# Side-chain replacements in a minibinder against adenylate kinase

The target was adenylate kinase from Sporolactobacillus.

Target sequence: MLPQKRIYIIGSVGSGKTTLARRIAAKTGITAYELDNVVWERHPDGDRRRASAERDCVLQGILQENSWIVEGAHHDTWVLPIMQQADQIIFLNLPNRIILYRIMKRFIRQKTGIEKANYRPTFHIFRRMFQWNAQFQTKGIPQVLHNLDPFRDKTVILRTDKDLKEVVSVLF

Starting binder sequence: QLSPEEREELKREILEIMDEILDYVYENYLLGAEDSEELDEGMKNLFLFMISVYERVLGYDDEEEEEEEEEAAAAAQ

Structure prediction before any mutation:
């Protein structure tokens, strides 16, 4: 099973999914894509949400590549082709207490200037991250687990910080 | 009465203490802990308490508050 060329990373805001995608990309040279950029067309004047057909077309273009890393928190049926075509699925299912800890630490470090941020760390965004995580914990996780059941042979579920720290060396 | 500079230093010091409290909570209560709804609810309450402290005790900058609302509205889409 080496090398793994098509990797799907699933996780909530604050789960570490983007950092994990970067670590894998750095080790493997494979391009990482964010599903938010598939759903949204990014513009300086304001992002535009793609229509479903356009979104699916963009996704198909990515999936036709010989190798890819895709990461996101989306759990609707339109992401099922990603699960089907991945060589490896990684689900960041860390305990909620750890995700909340990470969100709080990041906010404090950005507010004190210890950690640089590309955006101003606002209270509204911080509160919104709490809401997004709560929705993922109550509705997203059950749907993700349901969707992953047919693909369990290629799915690794990370449940601890230790799992997250070790996954790259174990799988790549 | 505190100068604006002294007020900003106090805010920074309080945030650093909160950072240290979070490290203590992680090392003593989160690391290696079994899953429990009580611990998850405790962390939710700590999160809400931290927001409350910052908004009601530390975060009295009206300009920052207005800017946060506009940025969040744009980012929510």
């Amino acid at each position: 099973m080496l090398p793994q060329k098509r990797i799907y990373i699933i996780g909530s805001v604050g789960s570490g999914k983007t950092t994990l995608a970067r670590r894998i990309a750095a080790k493997t040279g494979i391009t990482a894509y964010e599903l938010d950029n598939v759903v949204w067309e990014r513009h300086p004047d304001g992002d535009r949400r793609r229509a479903s057909a356009e979104r699916d077309c963009v996704l198909q273009g990515i999936l036709q590549e010989n190798s890819w890393i895709v990461e996101g928190a989306h759990h609707d049926t339109w992401v099922l082709p990603i699960m089907q075509q991945a060589d490896q699925i990684i689900f960041l299912n860390l305990p909620n207490r750890i995700i909340l800890y990470r969100i709080m630490k990041r906010f404090i470090r950005q507010k004190t200037g210890i950690e640089k941020a590309n955006y101003r760390p606002t209270f509204h965004i911080f509160r919104r991250m709490f809401q997004w995580n709560a929705q993922f914990q109550t509705k997203g996780i059950p749907q993700v687990l349901h969707n992953l059941d047919p693909f369990r042979d290629k799915t690794v579920i990370l449940r601890t910080d230790k799992d997250l720290k070790e996954v790259v060396s174990v799988l790549f | 009465q505190l100068s604006p500079e002294e007020r900003e230093e106090l805010k920074r010091e309080i945030l650093e203490i909160m950072d240290e409290i979070l490290d203590y909570v992680y090392e003593n209560y989160l690391l290696g802990a079994e899953d429990s709804e009580e611990l998850d609810e405790g962390m939710k309450n700590l999160f809400l308490f931290m927001i409350s402290v910052y908004e009601r005790v530390l975060g009295y900058d009206d300009e920052e508050e207005e800017e946060e609302e506009e940025e969040a509205a744009a980012a929510a889409q």

All structures and binding effects here were computed rather than measured, and they may be mistaken.

Step 1. The first replacement was L22→W, in the binder's first helix, where the leucine lay against target residues Y101, M104 and K105. Predicted binding was greatly reduced, and the starting design remained the running best. The variant could not be placed on the target reliably. Tryptophan's large, rigid rings probably did not fit the space the leucine had filled.

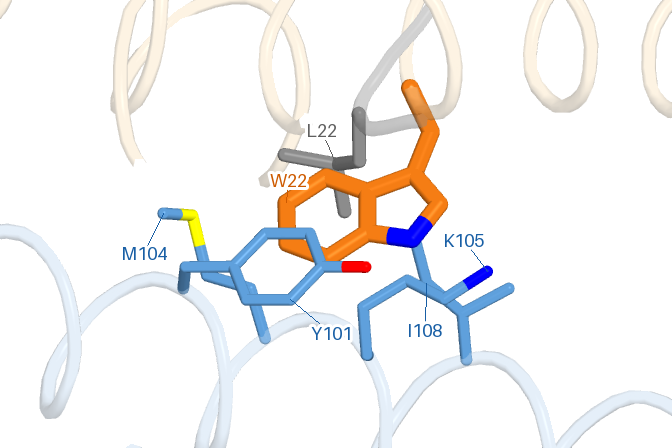
L22→W overlaid on the earlier pose near target Y101, M104, K105 and I108, with the old side chain gray, the new one orange and target residues blue. In every panel, a dashed line is a polar contact in that particular model; a bond that most other predictions lack is treated as absent in the text.

Step 2. L22→W was paired with A75→L, in the binder's third helix, where the alanine had no lasting contact with the target. Predicted affinity again fell far below that of the starting design. No dependable binding arrangement emerged, so the added leucine evidently did not offset the tryptophan.

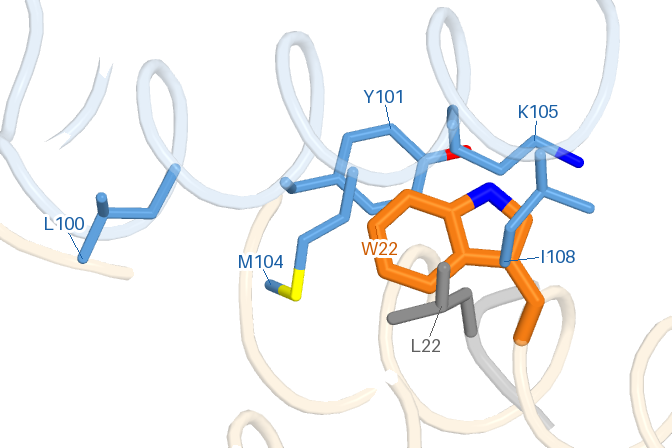
L22→W overlaid on the earlier pose near target L100, Y101, M104, K105 and I108.

Step 3. L22→F put a smaller aromatic group in place of the leucine beside target Y101, M104 and K105. It came with E68→A, at a third-helix glutamate that only grazed target T122. The pair caused a large decrease in predicted affinity and was dropped. The binder's placement was again uncertain. Crowding at position 22 would fit the tryptophan results, although the two replacements were not separated.

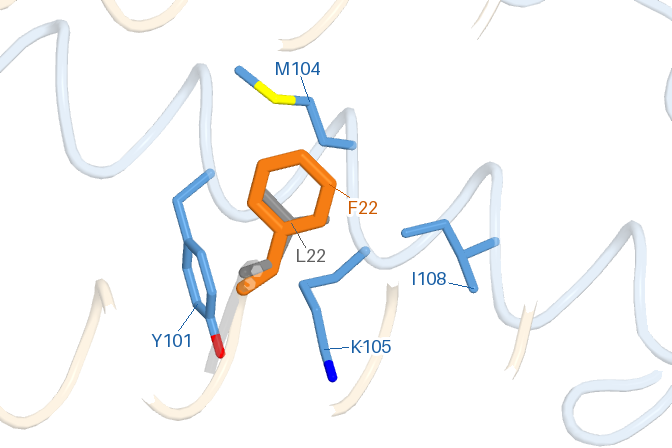
L22→F with target Y101, M104, K105 and I108.

Step 4. F47→M changed a second-helix residue that touched target L100, I103, M104, F126 and F130. Alongside it came E67→R, at a third-helix position with no regular target contact. Predicted binding was improved, and this variant became the running best. M47 kept the phenylalanine's partners except L100, which binder M43 now reached, while R67 stayed clear of the target. Binder D40 gained a hydrogen bond to the backbone of target R97, and binder L15 reached I108, although binder Y54 and Q77 lost contacts. A flexible methionine may have settled into this hydrophobic patch more easily than a ring. Arginine also made a very acidic stretch less negative, however, so neither replacement could take sole credit.

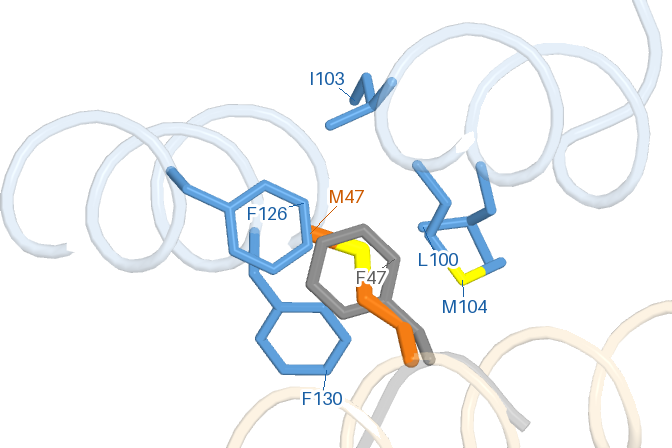
F47→M with target L100, I103, M104, F126 and F130.

Step 5. M43→A shortened a second-helix side chain that rested on target R97, L100 and Y101. Predicted affinity decreased, so the methionine stayed. Alanine touched only R97. Binder L30 also lost target I98 and Y101, and binder D40 lost its salt bridge with R97. New hydrogen bonds from binder D23, L30 and G32 apparently could not make up for the missing hydrophobic packing.

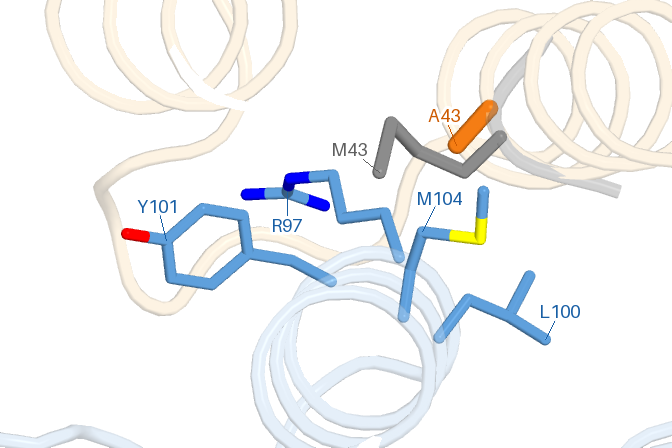
M43→A with target R97, L100, Y101 and M104.

Step 6. M50→F altered a second-helix methionine in contact with target M104, F107, I108 and F126. Predicted binding was essentially unchanged, and the running best stood. F50 retained only M104. Binder Y26 also lost its hydrogen bond to target D161, and binder Y60 left target F123. The contacts did not explain why these losses cost so little.

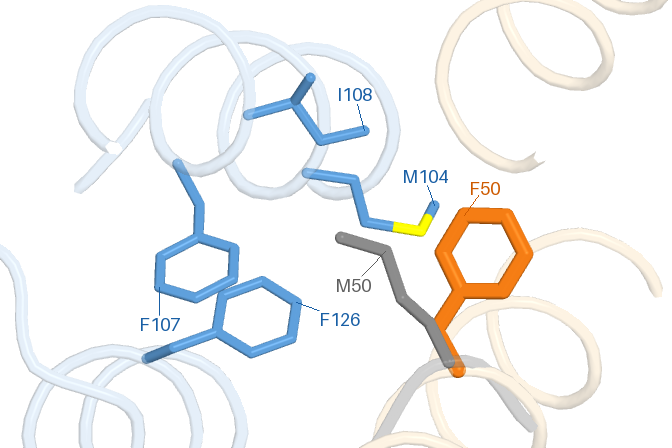
M50→F with target M104, F107, I108 and F126.

Step 7. L22→F, at the leucine facing target Y101, M104 and K105, was combined with D35→E, at a binder loop aspartate then in marginal contact with target R97 and R159. Predicted binding was sharply reduced, and neither replacement was kept. The modelling gave no trustworthy complex. D35→E preserved the charge, and every aromatic variant at position 22 had fared similarly, making the ring the likelier cause.

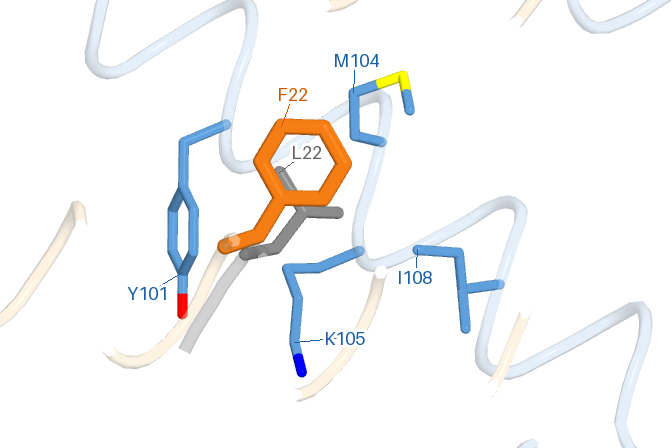
L22→F beside target Y101, M104, K105 and I108.

Step 8. L39→Y, at a second-helix leucine lying against target R97, was joined to M50→F, at the methionine touching target M104, F107, I108 and F126. Relative to the running best, predicted affinity decreased, and the pair was set aside. Y39 still met R97, F50 met only M104, and binder L46 lost contact with M104. Since M50→F alone had been neutral, the bulkier tyrosine probably carried the cost, either itself or in combination with F50.

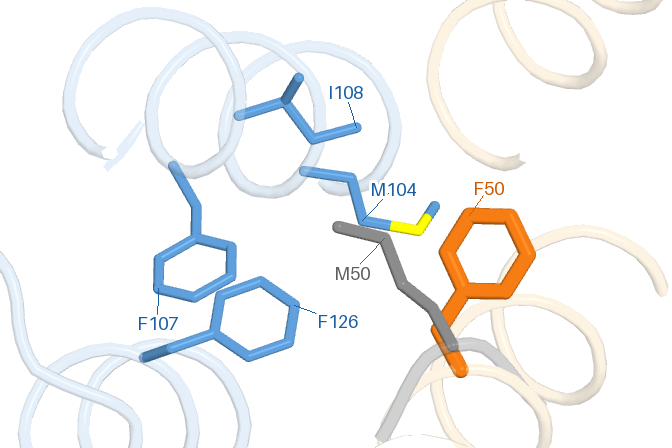
M50→F beside target M104, F107, I108 and F126.

Step 9. Y26→N replaced a first-helix tyrosine that leaned on target Y101 and hydrogen-bonded to target D161. A large drop in predicted affinity followed, so the tyrosine was retained. The variant had no well-defined position on the target. Asparagine can form hydrogen bonds, but it is short, lacks a ring and is less suited to a helix. Because the bond to D161 had vanished harmlessly in step 6, the ring's contact with Y101 was probably the greater loss.

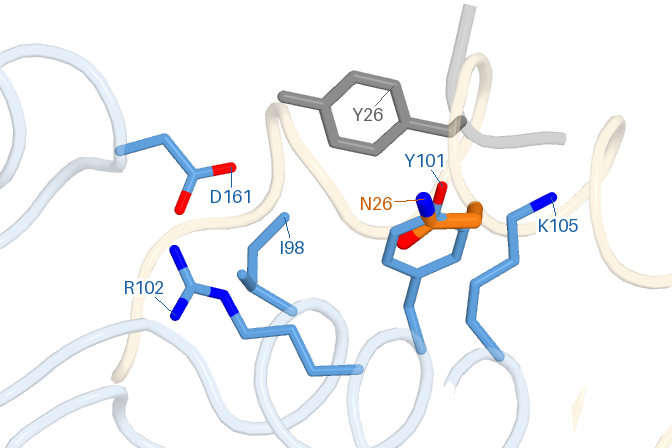
Y26→N overlaid on the earlier pose near target I98, Y101, R102, K105 and D161.

Step 10. M43→F and L48→I were made together in the second helix. The methionine had touched target R97, L100 and Y101, and the leucine had touched target F130. Predicted binding was strongly reduced, leaving the running best in place. F43 kept the same partners, but I48 no longer held F130, and the binder shifted. Despite a new hydrogen bond from binder D23 to target Y101, binder L30, L46 and M47 lost target I98, M104 and I103, respectively. The ring may have pushed the helices out of position, or isoleucine's branching near the backbone may have spoiled the fit.

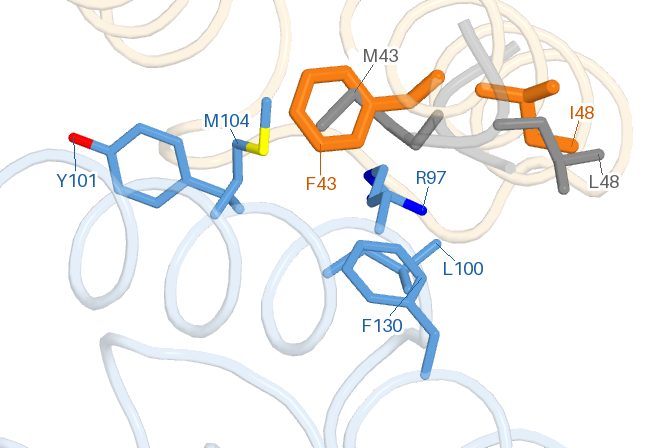
M43→F and L48→I with target R97, L100, Y101, M104 and F130.

Step 11. E69→N removed a negative charge from the third helix, at a residue with no persistent target contact. Predicted binding was about the same, and the replacement was not adopted. Asparagine did not engage the target either, which probably explained the lack of effect.

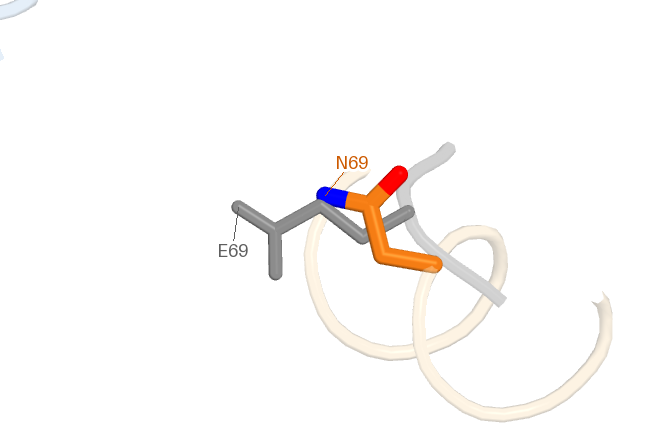
E69→N with the old binder overlaid on the new pose and no target residue close enough to draw.

Step 12. L15→P changed a first-helix leucine that touched target I108 and T112. Predicted affinity increased, and the proline joined M47 and R67 in the running best. P15 sat against target K111. Binder M18 and L22 now reached I108, and binder Y54 regained K111, while binder M50 lost F107. Proline lacks a backbone hydrogen-bond donor and usually disturbs a helix, so this was an unusual result. Its compact shape, or a small bend in the helix, may have let neighboring residues approach the target.

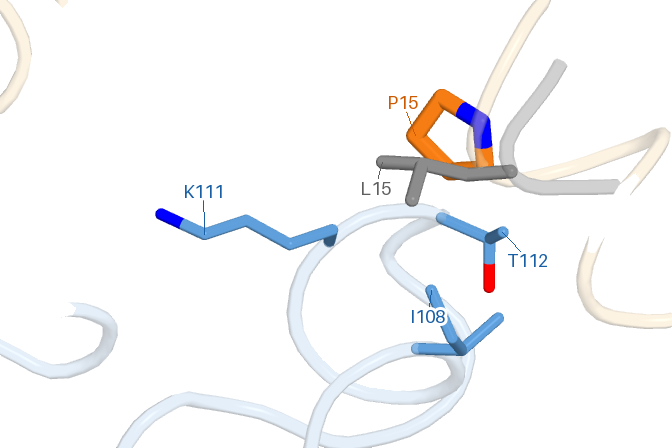
L15→P with target I108, K111 and T112.

Step 13. P15→F put a large aromatic side chain where the proline had met target K111. Predicted binding was reduced, and the proline stayed. F15 touched more of the target, spanning F107, I108, K111 and T112. However, binder Y54 lost K111, and binder E65 lost both its contact with target P121 and its hydrogen bond to the T122 backbone. As leucine had also trailed proline, bulk here seemed to gain local contacts at the expense of the fit nearby.

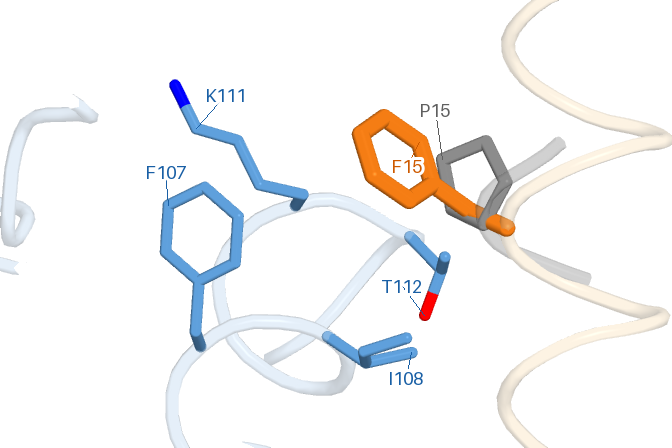
P15→F with target F107, I108, K111 and T112.

Step 14. G32→N, in the loop after the binder's first helix, was combined with E71→A in the third helix. Neither original residue was in sustained contact with the target. Predicted affinity stayed level, so the pair was not carried forward. Both new residues also remained off the interface. Binder E65 gained target H124 but lost its hydrogen bond to the T122 backbone, and binder E69 left target R120, suggesting that these contacts could rearrange at little cost.

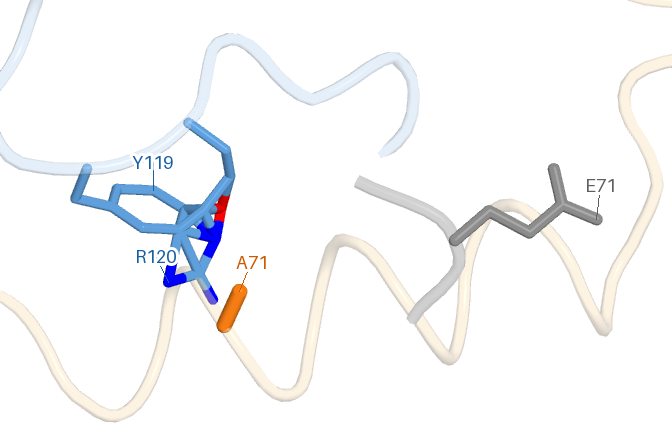
E71→A with the old binder overlaid on the new pose, near target Y119 and R120.

Step 15. E71→A was tried alone, again removing a glutamate that did not engage the target. Predicted binding was effectively unchanged, and the running best was kept. Alanine made no lasting contact, and binder E65 lost its packing and a hydrogen bond with target T122. Together with step 14, this suggested that positions 32 and 71 both mattered little.

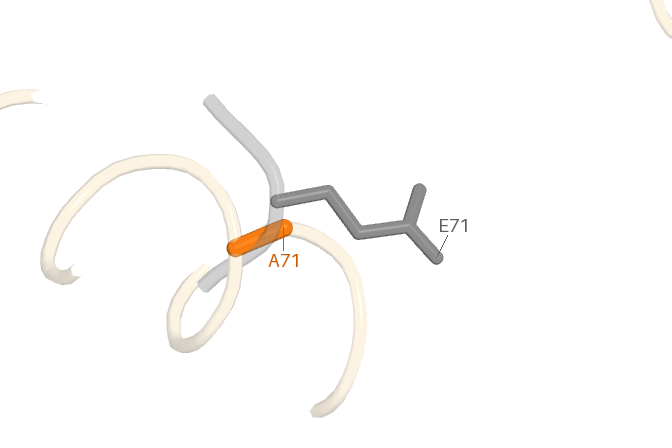
E71→A with the old binder overlaid on the new pose and no target residue within drawing distance.

The best design overall came from step 12 and carried L15→P, F47→M and E67→R. Its predicted binding was greatly improved over the start, and its interface was modelled with confidence.

Final binder sequence: QLSPEEREELKREIPEIMDEILDYVYENYLLGAEDSEELDEGMKNLMLFMISVYERVLGYDDEEEEREEEEAAAAAQ

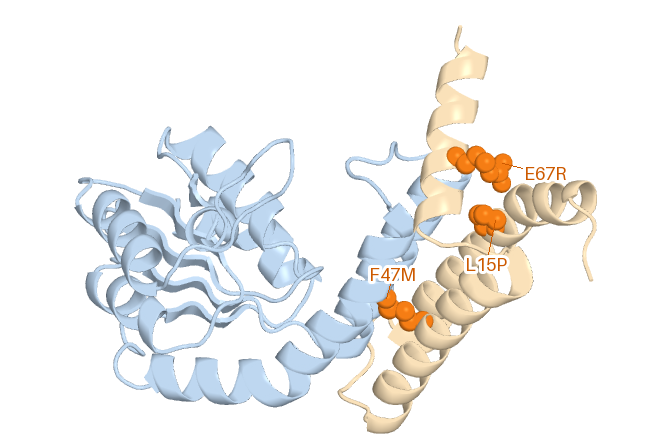
The final complex, with the target pale blue, the binder pale orange and side chains that differ from the start shown as orange spheres.

The predictions favored a binder that covers the target's hydrophobic helical surface with side chains of well-matched size. In the first helix, that meant leucine at 22 against target Y101, M104, K105 and I108, tyrosine at 26 against Y101, and compact proline at 15 beside K111. In the second helix, it meant methionine at 43 against target R97, L100 and Y101, with leucines kept at 39 and 48. Methionine at 47, facing target I103, M104, F126 and F130, was favored in combination with R67, while position 50 accepted methionine or phenylalanine.

Around this core, acidic binder residues met basic target residues: D19 and D23 with K105, D35 and D40 with R97, E55 with R127, and E65 with K111. The individual worth of these salt bridges was not isolated. The predictions argued against aromatic rings at binder positions 15 and 22, against short side chains at 26 and 43, and, less certainly, against rings at 39 and 43. Replacements at the peripheral positions 32, 69 and 71 offered no predicted gain.